Student: The target is the FAD assembly factor SdhE from Alphaproteobacteria.

Target sequence: MAEPAHLSPRLARAKFRAWHRGTREADYMFGCYFDTFHTAWDEAALAWFEALLEEEDVDVLAWALGTAEPPVRLQGGQMDALRKFDYVSI

Starting nanobody, numbered sequentially along the chain: QVQLVESGGGLVQAGGSLRLSCAASGFTSPIIVMAWFRRAPGKEREFVAAILARSGFPFYTDSVKGRFTISRDHAKNTVSLQMNSLRPEDTAVYYCATRTSDRIDLYWGQGTRVTVSA

Computed backbone of the complex, before any changes:
Amino acid sequence: MAEPAHLSPRLARAKFRAWHRGTREADYMFGCYFDTFHTAWDEAALAWFEALLEEEDVDVLAWALGTAEPPVRLQGGQMDALRKFDYVSI
Amino acid sequence: QVQLVESGGGLVQAGGSLRLSCAASGFTSPIIVMAWFRRAPGKEREFVAAILARSGFPFYTDSVKGRFTISRDHAKNTVSLQMNSLRPEDTAVYYCATRTSDRIDLYWGQGTRVTVSA
């Protein structure tokens, strides 16, 4: 059983990318989302998050705020969770 | 009935300041985000700033960072936008928007006009 703080190389890369978007806003949205949910992710959930990391931060923010519809391939329960913002902490 | 009422718009010279306010009333579900958007003549509406209701975490578009500050009056369900060091490029109608926990869509105010002269 892996320790909770031990991340696979793939998870470690996703965490790094999530926290290094280049703005405080994107870092906290992506980074806090990763930190909150990754321990429950299966392969499909991780792949979804990796796909989200490939999108432009301004687009992801628009989807999360509700000013633009996310592409169908990114819609679903994980996008719904992103839109709640309850994972963002200071 | 749900209402968002913006105030504080006006004419100001470049370098000046304005403070916008938005009063939210009639909401029966918890507000999770309060935000400001703007629309310049001939352009699409663009995001300016948002604040998360629970955490108070602010979001800003790059062009306003360091100049604009979003804040929320905890007691009155009011969001404000302090706009300093205004530029002619900030000229727009500014819209208040909110999202509640029970909906996907934003509620929108009618907007308040800000004009920044050179």

Tutor: All the structures and binding changes here are computed predictions, not measurements.

Student: The first round is Phe57Val, in the binder's CDR2. Phe57 rests against target Arg24, Glu25, Tyr28, Val88 and Ile90. Is the variant predicted to bind less or more avidly than its parent, the starting design?

Tutor: Less avidly. Valine keeps Tyr28, Val88 and Ile90 but seems too short to reach Arg24 and Glu25. Binder Phe59 also loses target Phe85.

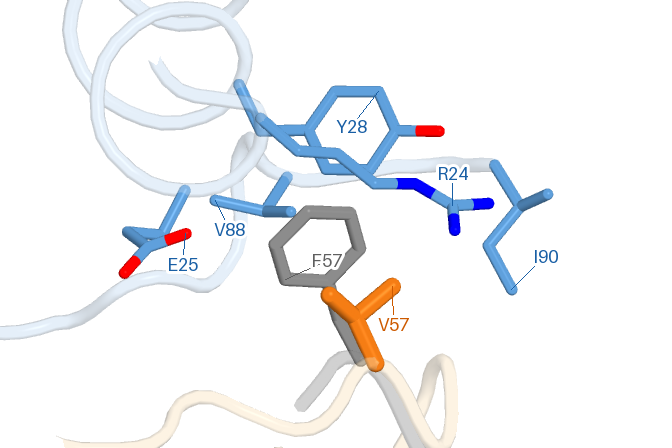
Phe57Val, with the old side chain gray, the new one orange, and target Arg24, Glu25, Tyr28, Val88 and Ile90 blue. Throughout, dashed lines are the polar contacts of just the one model drawn; only those that persist from model to model count as bonds in the text.

Student: Binder Arg99, in CDR3, hydrogen-bonds to the backbone of target Ala64, Leu65 and Arg83, and lies against Arg83 despite their like charges. Does Arg99Gly give better predicted affinity?

Tutor: No, far poorer, with no reliable bound arrangement. Glycine has no side chain to supply those hydrogen bonds, and may also loosen the loop.

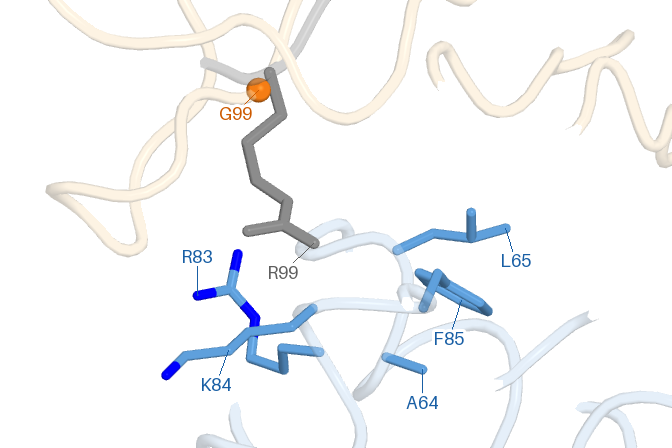
Arg99Gly beside target Ala64, Leu65, Arg83, Lys84 and Phe85.

Student: Next come Arg54Lys and Ile104Asp together. Binder Arg54, in CDR2, grazes target Asp86, while Ile104, in CDR3, hydrogen-bonds through its backbone to target Arg83. Is the pair predicted to strengthen or weaken binding?

Tutor: To strengthen it, so this becomes the parent. Lys54 has no lasting contact, Asp104 keeps the backbone bond, and binder Ile32 gains target Phe85. A negative charge near Arg83 plausibly helps, but neither change is tested alone.

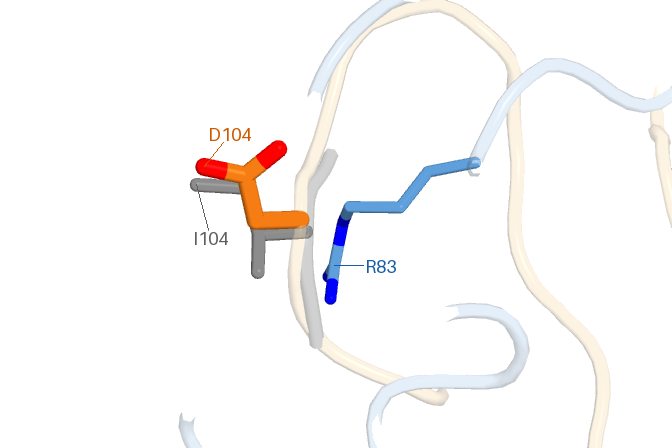
Ile104Asp beside target Arg83.

Student: In this parent, binder Arg99 bonds to the backbone of target Ala64 and Arg83. Does Arg99Leu represent a predicted improvement?

Tutor: No, a large regression, and the binder cannot be placed with confidence. Leucine offers hydrophobic bulk, which apparently cannot replace arginine's reach and hydrogen bonds.

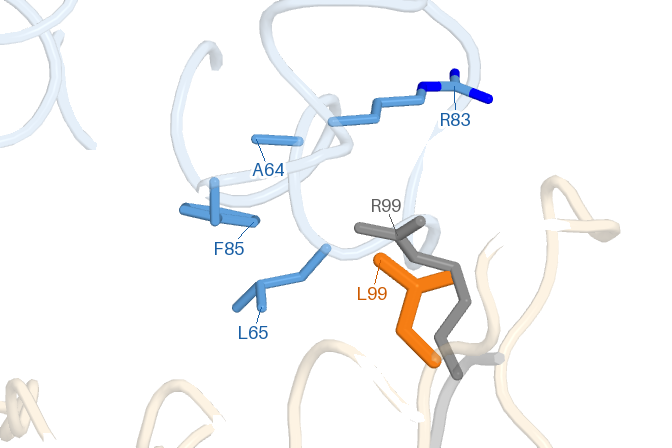
Arg99Leu beside target Ala64, Leu65, Arg83 and Phe85.

Student: Binder Phe57 covers the target patch around Tyr28, and its CDR2 neighbor Phe59 touches target Glu25, Leu61 and Phe85. With Phe57Tyr and Phe59Arg, should we expect the variant to bind less or more avidly?

Tutor: Far less avidly, and no convincing complex emerges. Arginine may put a charge against hydrophobic Leu61 and Phe85, or tyrosine's hydroxyl may fit poorly. The two effects cannot be separated.

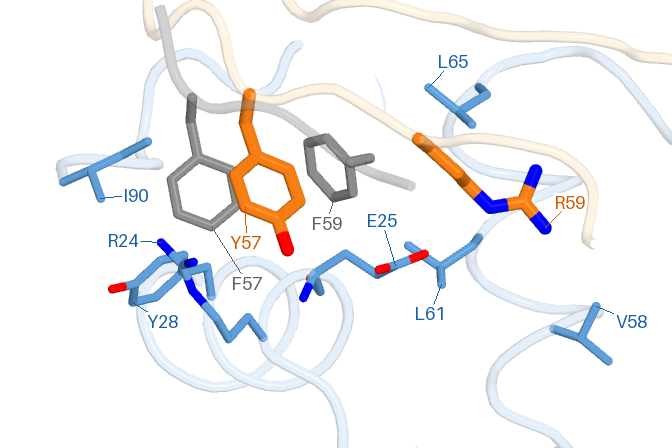
Phe57Tyr and Phe59Arg among target residues including Arg24, Glu25, Tyr28 and Leu61.

Student: Phe57His alters that same ring, while Leu106His alters a CDR3 residue that skims target Leu65, Gly66 and Thr67. Does the pair give better predicted affinity?

Tutor: No, far poorer, with no dependable binding geometry. Histidine is smaller and more polar than phenylalanine, so it may cover the patch badly, though Leu106His could contribute.

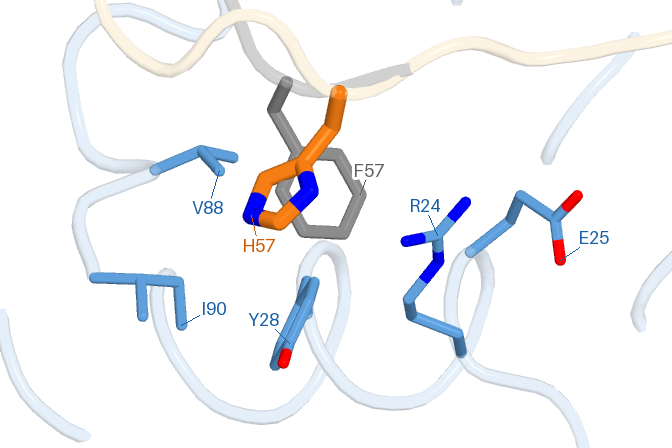
Phe57His beside target Arg24, Glu25, Tyr28, Val88 and Ile90.

Student: Binder Leu52, in CDR2, touches target Phe85 and Val88, and Asp104 has its backbone bond to target Arg83. Are Leu52Val and Asp104Trp together predicted to strengthen or weaken binding?

Tutor: Neither; it stays about the same, and the parent is kept. Val52 loses Val88, while Trp104 retains the bond, which needs no particular side chain. New contacts may compensate: binder Ser55 bonds to the Val88 backbone, and binder Phe59 and Trp108 meet target Met29 and Thr67, respectively.

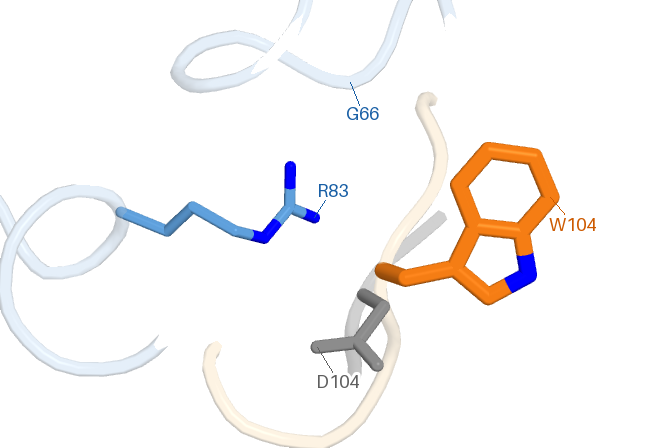
Asp104Trp beside target Gly66 and Arg83.

Student: Arg99Met replaces the arginine that bridges target Ala64 and Arg83. Does it represent a predicted improvement?

Tutor: No, a large regression, leaving the binder's placement uncertain. Methionine is long and flexible, but its side chain donates no hydrogen bonds, which suggests that length is not enough.

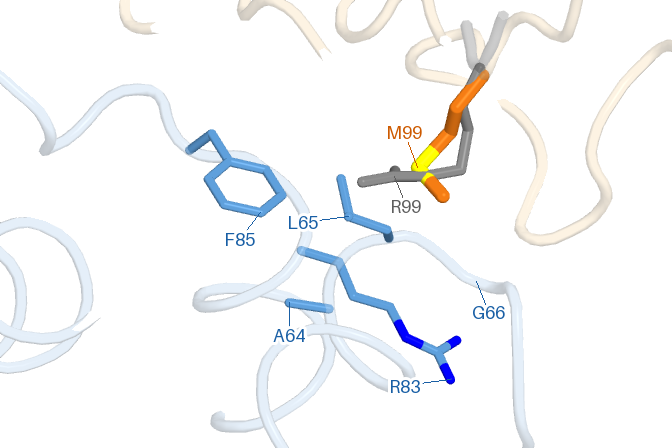
Arg99Met beside target Ala64, Leu65, Gly66, Arg83 and Phe85.

Student: Binder Ile32, in CDR1, sits against target Lys84 and Phe85. Is Ile32Tyr predicted to bind less or more avidly?

Tutor: Less avidly. Tyrosine keeps Lys84 but loses Phe85, perhaps because its ring fits less snugly. Elsewhere, binder Lys54 meets target Asp86, and binder Asp104 forms a salt bridge with target Arg83 but approaches the like-charged Asp80.

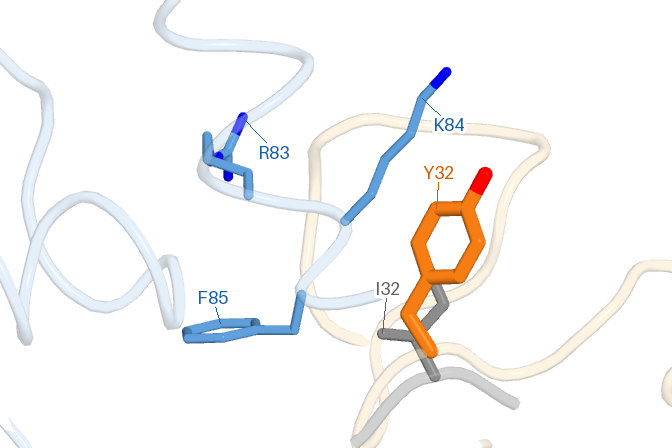
Ile32Tyr beside target Arg83, Lys84 and Phe85.

Student: Binder Leu52 and Phe57 share target Val88, and between them cover Phe85, Tyr28 and Ile90. Does Leu52Lys with Phe57Gly give better predicted affinity?

Tutor: No, far poorer, and no trustworthy complex results. Removing a ring while adding a charge probably spoils the hydrophobic packing, though each change's share is unknown.

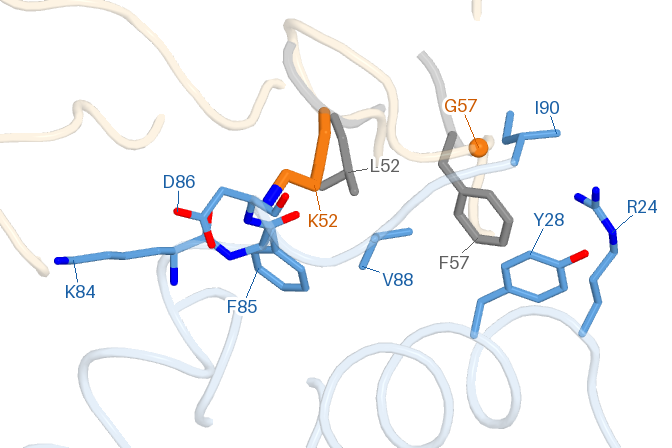
Phe57Gly and Leu52Lys laid onto the parent's pose, near target Tyr28, Phe85, Val88 and Ile90.

Student: Binder Ala53 in CDR2 and Ser101 in CDR3 have no consistent target contacts. Are Ala53Val and Ser101Asp together predicted to strengthen or weaken binding?

Tutor: Neither, so the parent stays. Val53 still finds no partner, and the Asp101 backbone bonds to target Lys84. Binder Asp104 gains the Arg83 salt bridge but nears target Asp80, and binder Ile32 loses Phe85. Gains and losses may cancel.

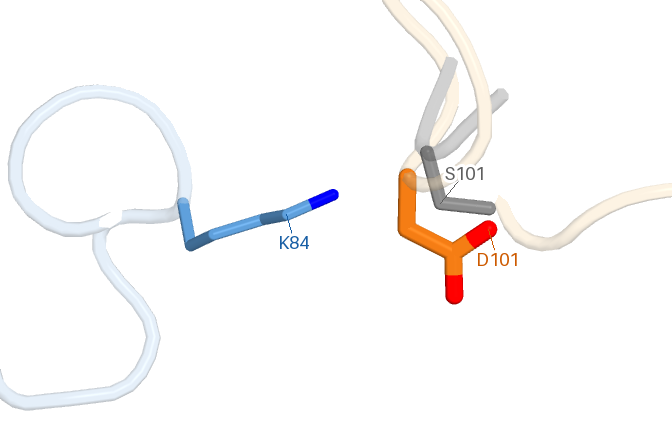
Ser101Asp beside target Lys84.

Student: Phe57Ile replaces the ring spanning target Arg24, Glu25, Tyr28, Val88 and Ile90. Is that a predicted improvement?

Tutor: No, a large regression. Isoleucine keeps only Tyr28 and Ile90. Binder Ile32 loses target Phe85, although binder Ala50 gains target Leu65. As with valine, a branched side chain seems unable to match a broad, flat ring.

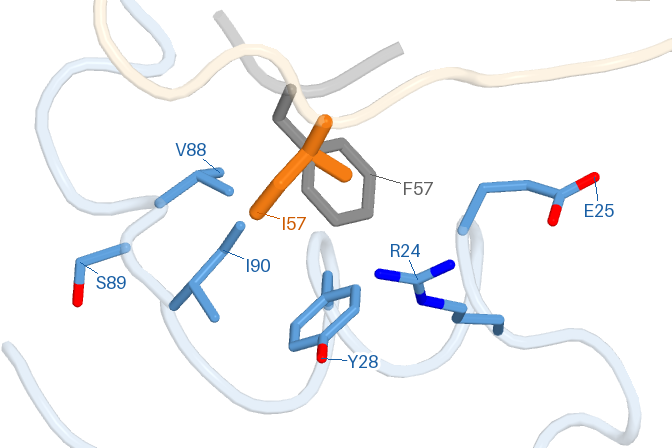
Phe57Ile among target residues including Arg24, Tyr28, Val88 and Ile90.

Student: Arg99Tyr returns to the residue bonding to target Ala64 and Arg83. Is this variant expected to bind less or more avidly?

Tutor: Far less avidly. Tyrosine still leans on Arg83, but the backbone hydrogen bonds are gone, suggesting that they matter more than the packing.

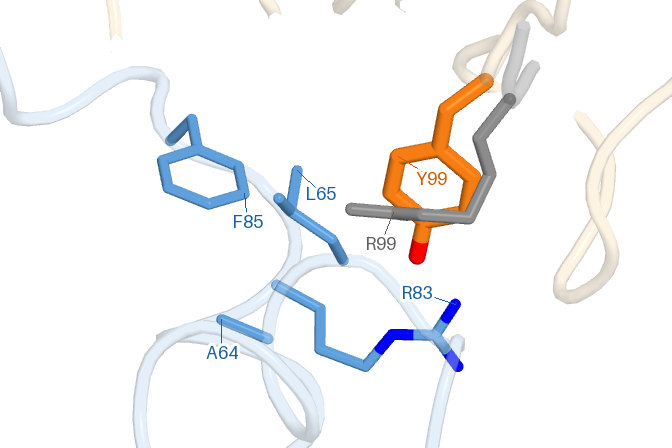
Arg99Tyr beside target Ala64, Leu65, Arg83 and Phe85.

Student: Does Arg99Phe, at that same site, give better predicted affinity?

Tutor: No, far poorer, without a well-defined complex. Phenylalanine's ring cannot donate hydrogen bonds to backbone carbonyls, which is the likely problem.

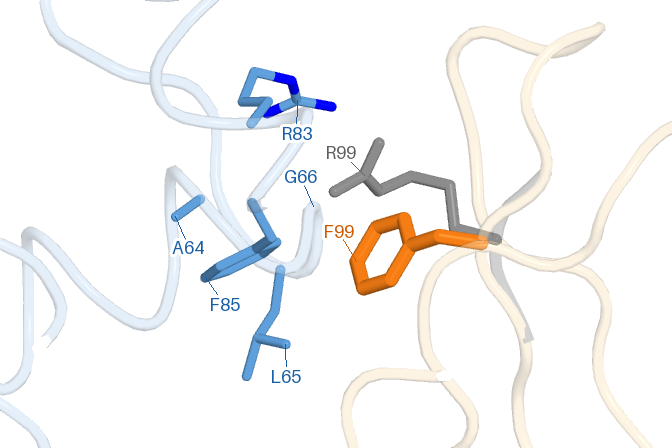
Arg99Phe laid onto the parent's pose, near target Ala64, Leu65, Arg83 and Phe85.

Student: Binder Val33, in CDR1, only brushes target Leu65 in this parent. Is Val33Tyr predicted to strengthen or weaken binding?

Tutor: To strengthen it, making this the new parent. Tyrosine nestles against target Leu65 and Phe85 and hydrogen-bonds to the Leu65 backbone. Its ring probably fills spare room while its hydroxyl anchors it. Binder Asp104 also gains the Arg83 salt bridge, and binder Leu106 settles against target Gly66.

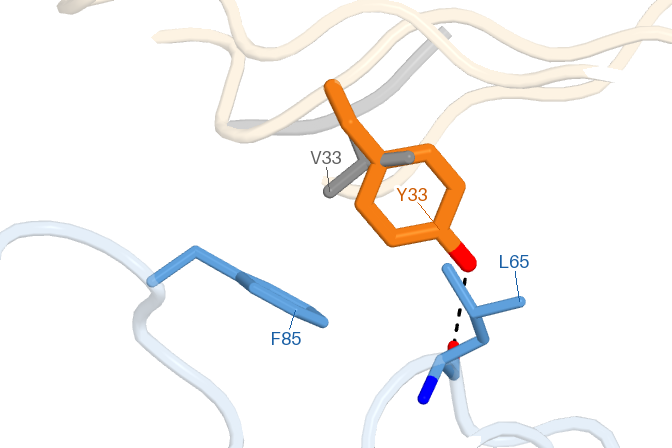
Val33Tyr beside target Leu65 and Phe85.

Student: Binder Ser55, in CDR2, lightly touches target Val88 and Ile90. Does Ser55Phe represent a predicted improvement?

Tutor: No, a large regression. Phenylalanine contacts target Val88 and Ser89, while binder Leu106 loses Gly66. Those contacts hardly explain so large a drop; perhaps the loop accommodates bulk poorly.

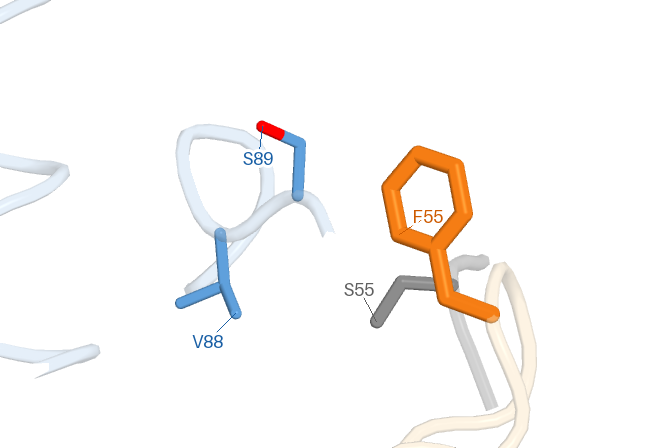
Ser55Phe beside target Val88 and Ser89.

Student: Leu52Tyr replaces the leucine on target Phe85 and Val88, and Ser55Ala replaces that same serine. Is the double variant predicted to bind less or more avidly?

Tutor: Far less avidly, with no reliable placement. Tyrosine may crowd the site, or the serine hydroxyl may be missed; this round cannot say which.

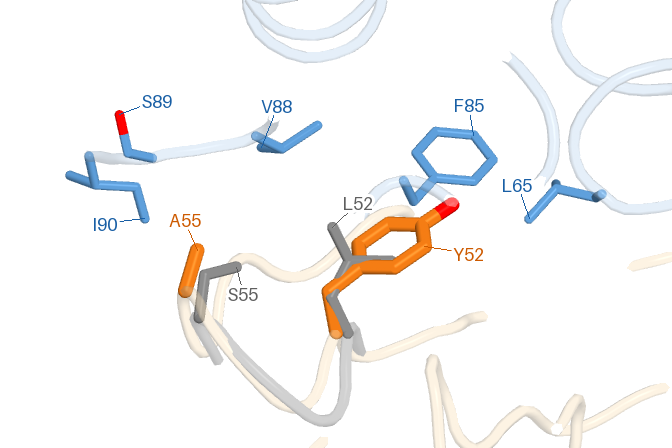
Leu52Tyr and Ser55Ala near target Leu65, Phe85, Val88, Ser89 and Ile90.

Student: Binder Ile31, in CDR1, makes no persistent target contact. Does Ile31Leu give better predicted affinity?

Tutor: Yes, better affinity, and it becomes the parent. Leucine has no stable contact either, so the contacts do not explain the gain. An effect on loop shape is possible.

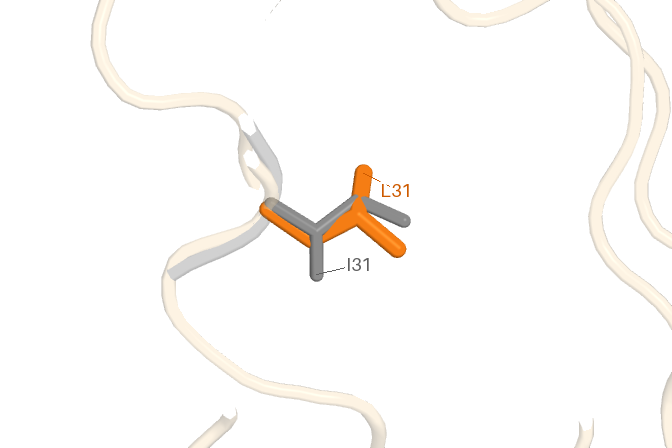
Ile31Leu, with no target residue close enough to be drawn.

Student: Binder Leu52 still lies against target Phe85 and Val88. Is Leu52Met predicted to strengthen or weaken binding?

Tutor: To weaken it. Methionine keeps only Phe85, and binder Phe57 loses target Glu25. Leucine's branched shape may fit better. Losing Val88 may not be the whole reason, since the valine variant also loses it and holds level, albeit alongside Asp104Trp.

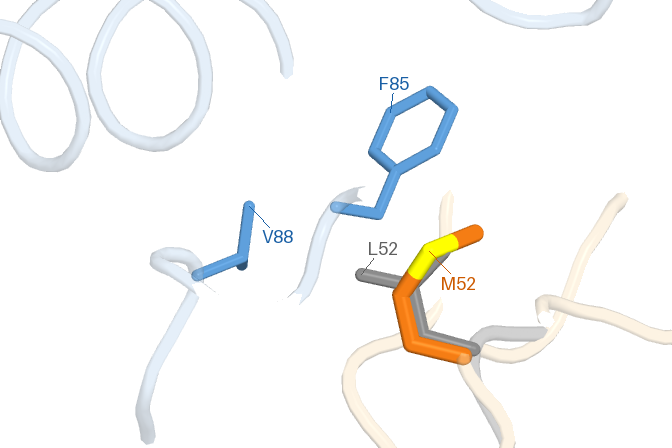
Leu52Met beside target Phe85 and Val88.

Student: Which design ranks best overall?

Tutor: The one carrying Ile31Leu, Val33Tyr, Arg54Lys and Ile104Asp. It is predicted to bind far better than the start, with a confidently modelled interface.

Its sequence: QVQLVESGGGLVQAGGSLRLSCAASGFTSPLIYMAWFRRAPGKEREFVAAILAKSGFPFYTDSVKGRFTISRDHAKNTVSLQMNSLRPEDTAVYYCATRTSDRDDLYWGQGTRVTVSA

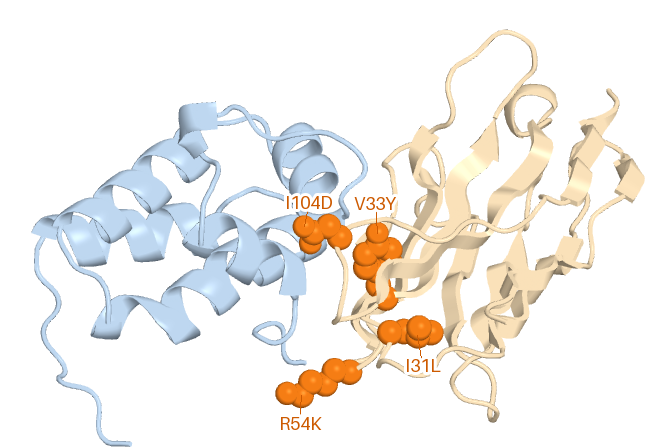
The whole final complex, with the target pale blue, the binder pale orange, and side chains that differ from the start as orange spheres.

Student: What does this target want from a binder?

Tutor: The predictions favor hydrogen bonds to its exposed backbone, set among closely fitted hydrophobic contacts. Binder Arg99 reaches the backbone of target Ala64, Leu65 and Arg83, and every replacement tried fares far worse. Binder Tyr33 adds another bond to Leu65.

For packing, they favor phenylalanine at binder position 57, across target Tyr28, Val88 and Ile90, with binder Ile32, Tyr33, Leu52 and Phe59 gathered around target Phe85. Framework Phe37 and Phe47 extend this surface, and binder Lys65 and Asp104 form salt bridges with target Glu25 and Arg83, though no round isolates these four. Leucine is favored at binder position 31 for unclear reasons.

They argue against replacing Arg99, making position 57 smaller or more polar, and placing large rings at 32 or 55. Methionine at 52 is also disfavored, as are charges at 52 or 59, although the evidence on charge and polarity comes only from paired changes.